# An antibody Fv against a helical surface of a Xanthobacteraceae nitroreductase

An arginine on a target helix, ringed by backbone groups of the antibody's CDR-L3, was the most distinctive residue of this site on a Xanthobacteraceae nitroreductase. All structures and changes in binding described here were predicted, and none was measured.

Target sequence: MPDHGKLVPWRFILLEGEGRARAGAALADVLTQVEPDATPRRVEDERNRFLRAPVVVAVVSSAATHVKIPEIEQVLSSAAVVENLLIAATALGYGVTWLTEWPAYEPKARAALGLAEHERIAGFVYIGTATQKLEDRPRPNLDEIVTRF

Starting Fv: VH: EVQLQESGPSLVKPSQTLSLTCSVTGDSITTKFWSWIRKFPGNKLEYMGYIFKDGSTYYHPSLKSRISITRDTSKNQYYLQLNSVTTEDTATYYCASSQLMVWGAGTTVTVSS VL: DIVLTQSPATLSVTPGDSVSLSCRASQSIGIVLHWYQQKSHESPRLLIKYADILESGIPSRFSGSGSGTDFTLSINSVETEDFGMYFCQQLLTDALTFGGGTKLEIK

Here is the predicted structure of the unmutated complex.
């Protein structure tokens, strides 16, 4: 009798304390390998990337071939997890920012953060003390993004 | 360039507190993580913990009840205290910079009656 | 804690031989592994960062490879100054751990 447990195609890497500096240093060294023309300033900025918040959460997609669940649905569930994390952190009174940038796409950067070959970064969620009230951003024109069938 | 040097007693009696100083030159201790590591007889290395530029610390769980890492930013020094030592704490103690890139020369501490 | 197992414990060679040292992790660590050399009465010296990145000032006869759980340090044509202890170290977590070391000694 098979167990029908729920597939969980995502996980978290918690970057706090020195882990933020270790992750930044790893990405800085990878950057010099994949972008040899990077300036010393850019390399140093990358080294310090995660030190700008007391906690950073890397949301990892572990999507893989599955007999019943398409990979695209597994990847989409990872994005929903990122959004739930943003909502939860905001509800607890923290400031929060979701970024991806080059480390999410560079295979060597993913490996330097301890990811397996099939894993992907859905996002880096920076969590810290809120410094300002939420400002609404401009809304898209609904006529431009909505079509009637 | 960054240089680190350990100083302190070479002999400590059991049940006493081991206190070591790391003097840092070539960088400010308020800019990075600063670590303590020890090497036992037999070449076993153990990471002990760090102090971060904001004064926060990490201690290895096996030492958490006995270890304290502190600093004096005006002297550009940071310190290790290890309470209630036993002969099993006999080791060469190193301080090191972030990600263990640069190590001090090491100081050997023997715990013996 | 992530356990790193180095093999062999001792490797006896003649200068000019090429050698490989193994480090195996108890779980996948991606490429988050450093290699150090420590000679008698000296502090550890960083050789290789993140599995395969040669540290500045380290001779090119040293190289690293591997990912996940299996890692190798290679020395092409060992020189007399290369004898000593070699350690791998993972830095994936705050609980940094080291391998037990490989002693490279003259035959």
């Amino acid at each position: 009798m098979p167990d029908h447990g729920k597939l969980v195609p995502w996980r978290f890497i918690l970057l706090e304390g020195e882990g933020r500096a270790r992750a930044g240093a790893a990405l800085a060294d990878v950057l010099t390998q994949v972008e040899p023309d990077a300036t010393p300033r850019r390399v140093e900025d990358e080294r310090n990337r995660f030190l700008r918040a007391p906690v950073v959460v890397a949301v990892v997609s572990s999507a893989a071939t599955h007999v019943k669940i398409p990979e695209i649905e597994q990847v989409l569930s990872s994005a929903a997890v990122v959004e739930n994390l943003l909502i939860a952190a905001t509800a607890l009174g923290y400031g929060v920012t979701w970024l991806t940038e080059w480390p999410a796409y560079e295979p060597k950067a993913r490996a330097a953060l301890g990811l397996a070959e099939h894993e992907r970064i859905a996002g880096f969620v920076y969590i810290g003390t809120a410094t300002q009230k939420l400002e609404d951003r401009p809304r898209p024109n609904l006529d431009e993004i909505v079509t009637r069938f | 360039e960054v240089q680190l040097q350990e100083s302190g007693p070479s002999l400590v009696k059991p049940s006493q507190t081991l206190s070591l100083t790391c003097s840092v030159t070539g960088d400010s201790i308020t800019t990075k993580f600063w670590s303590w590591i020890r090497k036992f007889p037999g070449n076993k290395l153990e990471y002990m913990g760090y102090i971060f530029k904001d004064g926060s610390t990490y201690y290895h769980p096996s030492l958490k009840s006995r270890i304290s890492i502190t600093r004096d930013t005006s002297k550009n020094q940071y310190y290790l205290q290890l309470n209630s030592v036993t002969t099993e704490d006999t080791a060469t103690y190193y301080c090191a910079s972030s990600q263990l890139m640069v190590w001090g020369a090491g100081t050997t501490v023997t715990v013996s009656s | 804690d992530i356990v790193l197992t180095q093999s062999p414990a001792t490797l006896s060679v003649t200068p000019g031989d090429s050698v490989s040292l193994s480090c195996r992790a108890s779980q996948s660590i991606g490429i988050v592994l450093h290699w150090y050399q420590q000679k008698s009465h000296e502090s550890p010296r960083l050789l290789i960062k993140y599995a395969d990145i040669l540290e500045s000032g380290i001779p090119s006869r040293f190289s690293g490879s591997g990912s996940g759980t299996d890692f190798t340090l290679s020395i092409n044509s060992v020189e007399t100054e290369d004898f000593g202890m070699y350690f791998c170290q993972q830095l994936l977590t705050d609980a940094l751990t080291f391998g037990g070391g490989t002693k490279l000694e003259i035959k």

Antibody residues carry the prefix H: (heavy) or L: (light) and are numbered sequentially along each chain; target residues have no prefix. The arginine, R22, shared a helical stretch with E18, A21, A25, A26 and D29, while K108, A111 and A112 formed a neighboring patch. Each mutant was compared with the parent, the best design at that point.

## The CDR3 loops and the light-chain rim

L:L96E, in CDR-L3, was computed to be unfavorable. The leucine had only grazed R22. A glutamate might have paired with that arginine, but the mutant had no reliable pose, and so marginal an original contact did not explain the loss.

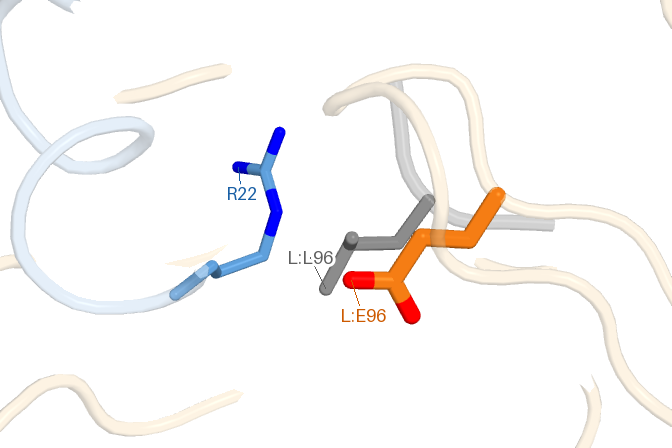
L:L96E near target R22, with the old side chain in gray, the new one in orange and target residues in blue. In every panel, a dashed line is a polar contact in that particular model; some don't hold up in repeat predictions, and the text doesn't count them.

With H:Q99L, in CDR-H3, predicted affinity decreased. The glutamine had packed against R22 and A25, whereas the leucine mutant could not be placed with confidence. Leucine is similar in size but lacks the amide, suggesting that this position suited a polar tip.

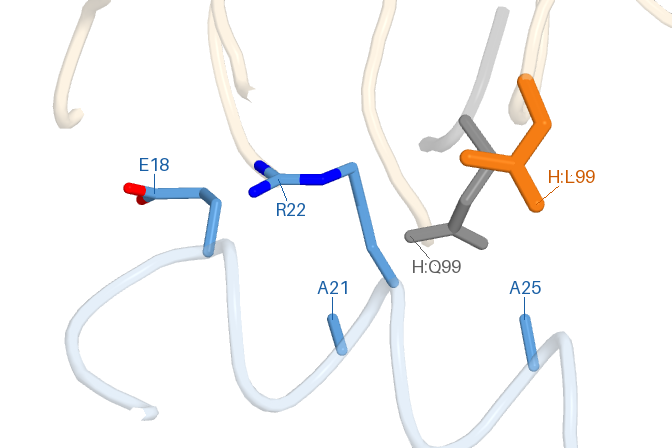
H:Q99L with target E18, A21, R22 and A25.

The CDR-L2 mutant L:Y50R ranked lower. The tyrosine had lain against A26 and D29 and hydrogen-bonded to the A26 backbone. Although arginine could in principle pair with D29, no dependable pose emerged. A flat ring probably covered this part of the helix better than a flexible, charged chain.

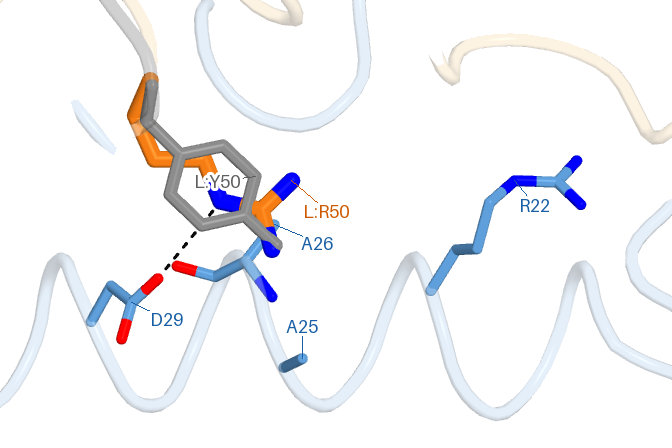
L:Y50R with target R22, A25, A26 and D29.

The modelled interface also deteriorated with L:V32I, in CDR-L1. The valine had packed on A112, and the mutant's placement was uncertain. There may have been no room for an extra carbon so close to the helix. The starting design remained the parent.

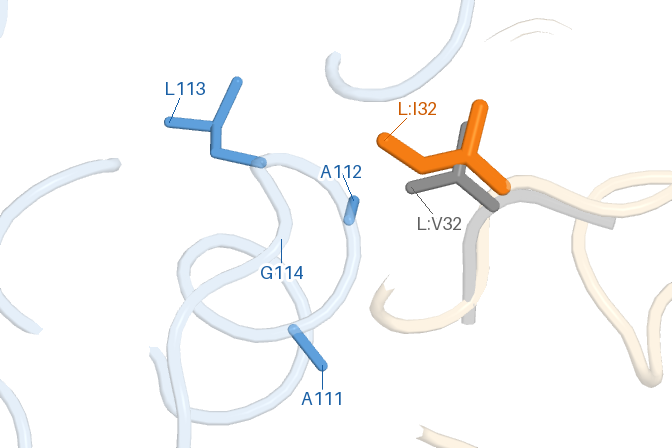
L:V32I with target A111, A112, L113 and G114.

## The heavy-chain face and the K108 salt bridge

H:F33I and H:M101E, introduced together in CDR-H1 and CDR-H3, increased predicted affinity. The phenylalanine had packed on G17, E18 and A21, and isoleucine kept E18 and A21. Neither methionine nor glutamate at H:101 touched the target consistently. The contacts offered no clear explanation, and neither substitution could be credited alone. Both were carried into the new parent.

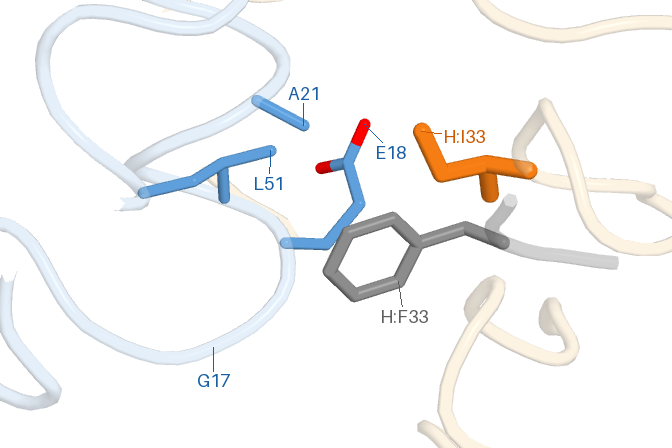
H:F33I with target G17, E18, A21 and L51.

L:D52N, in CDR-L2, ranked far lower. The aspartate had formed a salt bridge with K108, and the asparagine mutant lacked a convincing pose. Because asparagine preserves the shape while removing the charge, the result pointed to the ion pair as an important anchor.

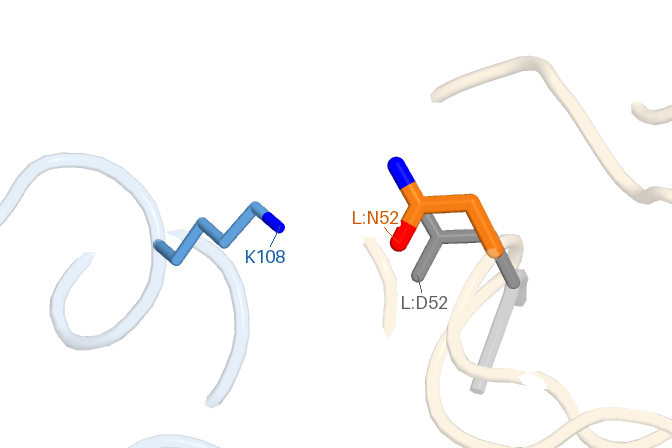
L:D52N opposite target K108.

## CDR-L3 beside E18 and R22

With L:D94H, the modelled interface improved greatly. The aspartate had made a salt bridge with R22 but had also sat close to the like-charged E18. Histidine only brushed both residues. Relief of repulsion, with a polar side chain retained, plausibly outweighed the lost salt bridge. This mutant became the parent.

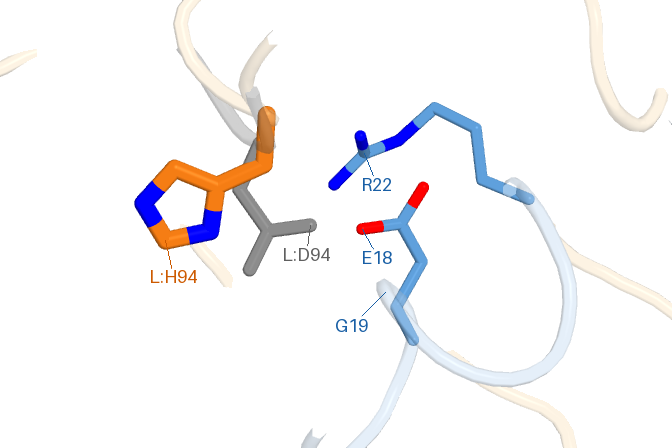
L:D94H with target E18, G19 and R22.

L:L91E was computed to be strongly unfavorable. The leucine had packed against R22 while its backbone hydrogen-bonded to it. No trustworthy pose was found with glutamate, which may have sacrificed nonpolar packing and brought negative charge back toward E18.

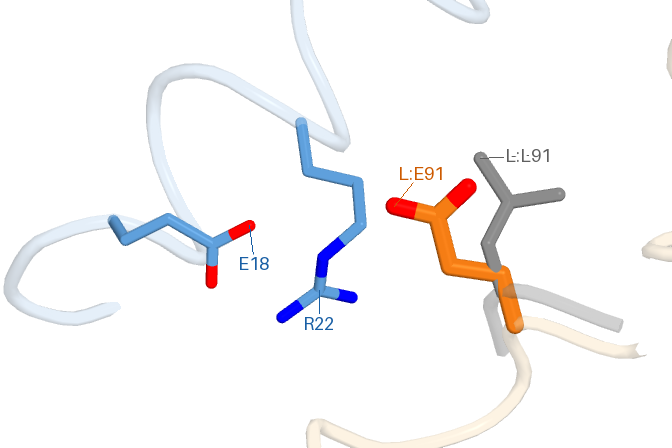
L:L91E laid onto the parent's pose, with target E18 and R22.

Predicted affinity fell sharply with L:H94L. The histidine's light contacts with E18 and R22 did little to explain this, and the leucine mutant could not be positioned reliably. Since leucine also lacks a negative charge, removing the aspartate was evidently not sufficient. A polar, largely neutral ring may have suited these charged neighbors better than an aliphatic group. L:H94 was retained.

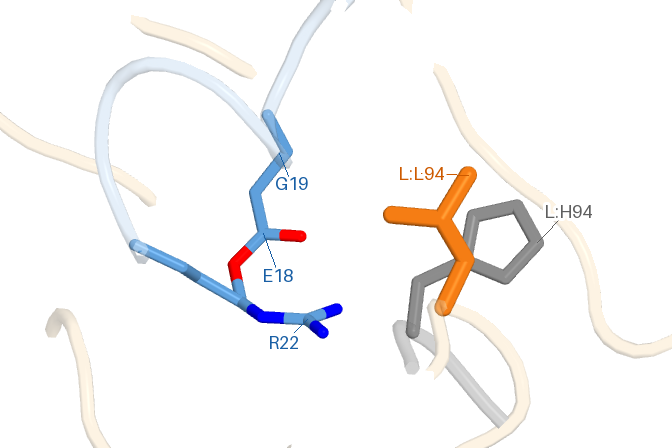
L:H94L with target E18, G19 and R22.

## The CDR1 and CDR2 loops and the R22 backbone contacts

H:Y50T, in CDR-H2, caused a large deterioration of the modelled interface. The tyrosine had both packed on E18 and hydrogen-bonded to it; the mutant's pose was unresolved. Threonine keeps a hydroxyl but was probably too short to reach, and offers no ring for packing.

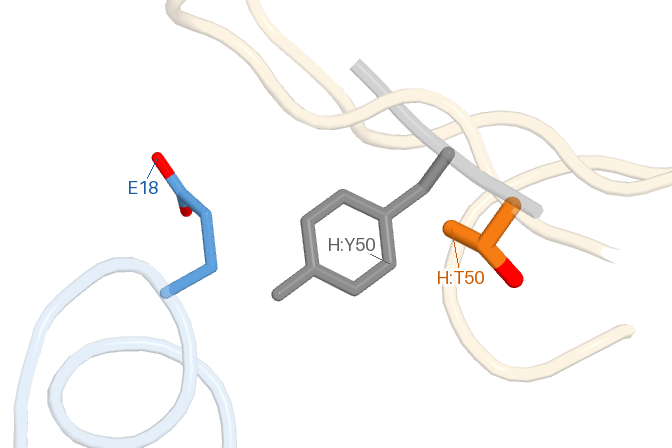
H:Y50T opposite target E18.

The combination of L:I31P in CDR-L1 and L:Y50R ranked far lower. L:I31 had packed on K108, A111 and A112 and shared a backbone-to-backbone hydrogen bond with A111, while L:Y50 had rested on A26 and D29. The mutant yielded no credible pose. Proline restricts the backbone and lacks an amide hydrogen, so it may have disturbed the A111 contact. However, L:Y50R had already been unfavorable alone, and the proline's share remained unknown.

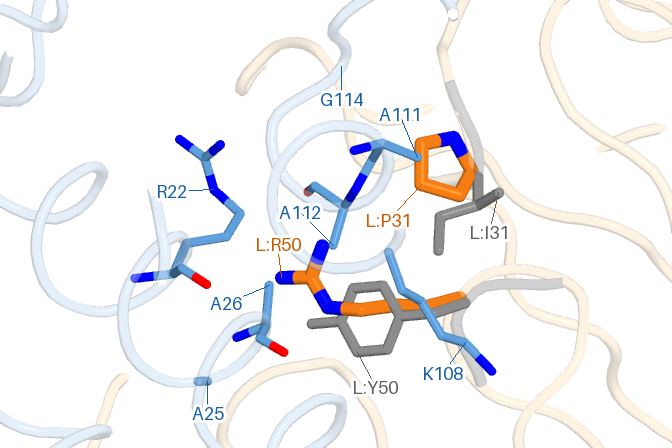
L:I31P and L:Y50R laid onto the parent's pose, with target residues including A26, K108, A111 and A112.

Pairing H:Y50N with L:I29S, in CDR-L1, greatly decreased predicted affinity. H:Y50 had supplied packing and a hydrogen bond at E18, whereas L:I29 had merely skimmed A111 and G114. The mutant's placement was again doubtful. Asparagine, like threonine, probably lacked the tyrosine's reach, but serine might also have loosened CDR-L1, and the effects could not be separated.

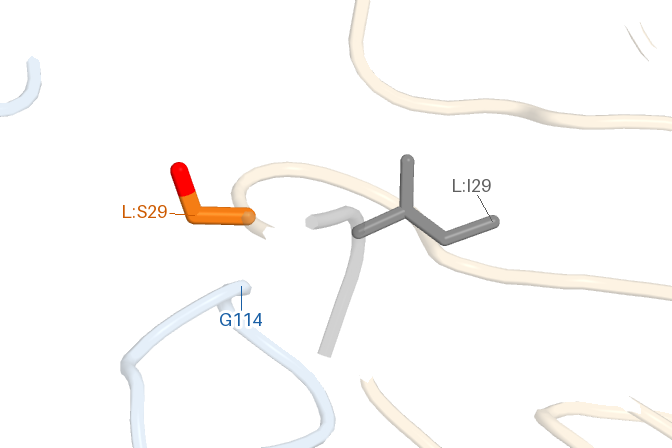
L:I29S laid onto the parent's pose, with target G114.

L:L92V, in CDR-L3, was computed to be unfavorable. Leucine and valine both made the backbone hydrogen bond to R22, so the contacts did not account for the difference. Branching next to the backbone may have suited the loop less well.

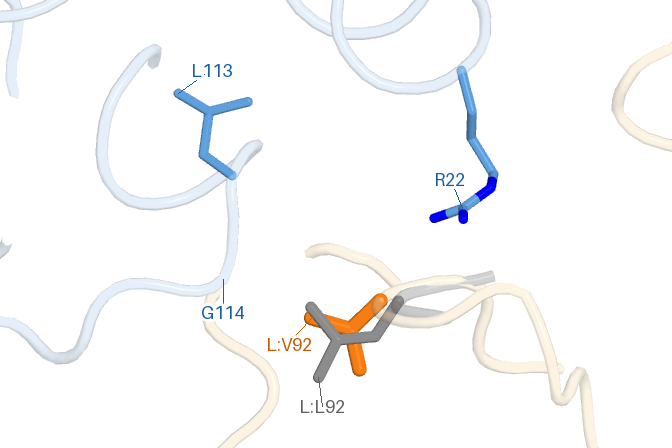
L:L92V with target R22, L113 and G114.

With H:I33W, predicted affinity increased. In this parent, the isoleucine had packed only on E18. Tryptophan packed on E18, A21 and R22 and hydrogen-bonded to E18, while H:Q99 gained a hydrogen bond to D29. The indole likely helped by combining a broad surface with an NH donor, which both isoleucine and the original phenylalanine lacked. The substitution was kept.

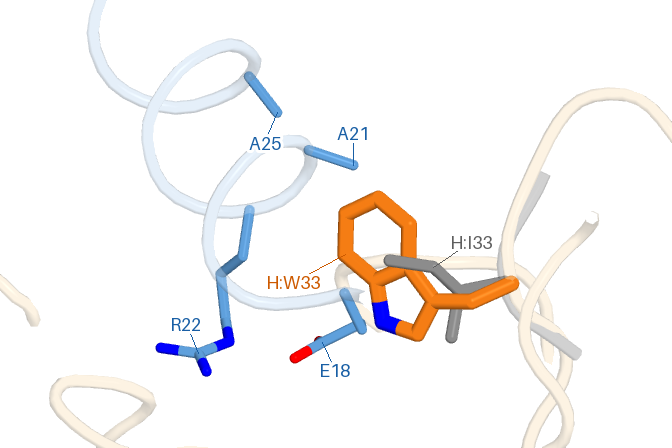
H:I33W with target E18, A21, R22 and A25.

## The complete interface

The best design carried H:F33W, H:M101E and L:D94H relative to the start. It ranked far higher than the starting Fv, and its interface was predicted with confidence.

Final Fv: VH: EVQLQESGPSLVKPSQTLSLTCSVTGDSITTKWWSWIRKFPGNKLEYMGYIFKDGSTYYHPSLKSRISITRDTSKNQYYLQLNSVTTEDTATYYCASSQLEVWGAGTTVTVSS VL: DIVLTQSPATLSVTPGDSVSLSCRASQSIGIVLHWYQQKSHESPRLLIKYADILESGIPSRFSGSGSGTDFTLSINSVETEDFGMYFCQQLLTHALTFGGGTKLEIK

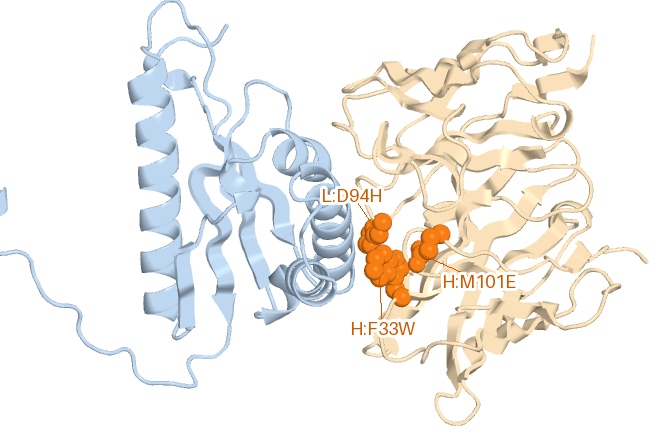
The final complex, with the target in pale blue, the Fv in pale orange and side chains that differ from the start as orange spheres.

Around E18, the predictions favored aromatic hydrogen-bond donors, H:W33 and H:Y50, with H:F52 also packing on G17, E18 and A21. R22 was held by the backbones of L:L91 and L:L92, with leucine preferred at both. Nearby, histidine was favored at L:94 over an acidic or aliphatic residue.

Farther along the helix, the preferred contacts were polar H:Q99 at A25 and D29 and aromatic L:Y50 at A26 and D29, accompanied by the L:K49 salt bridge to D29 and packing by L:I53. The neighboring patch called for a negative charge at L:52 opposite K108 and close nonpolar packing from L:I31 and L:V32.

The predictions argued against shortening H:Y50, replacing L:Y50 with arginine, enlarging L:V32 or neutralizing L:D52. They also disfavored acids at L:91, L:94 and L:96, even though R22 lay nearby as a possible partner.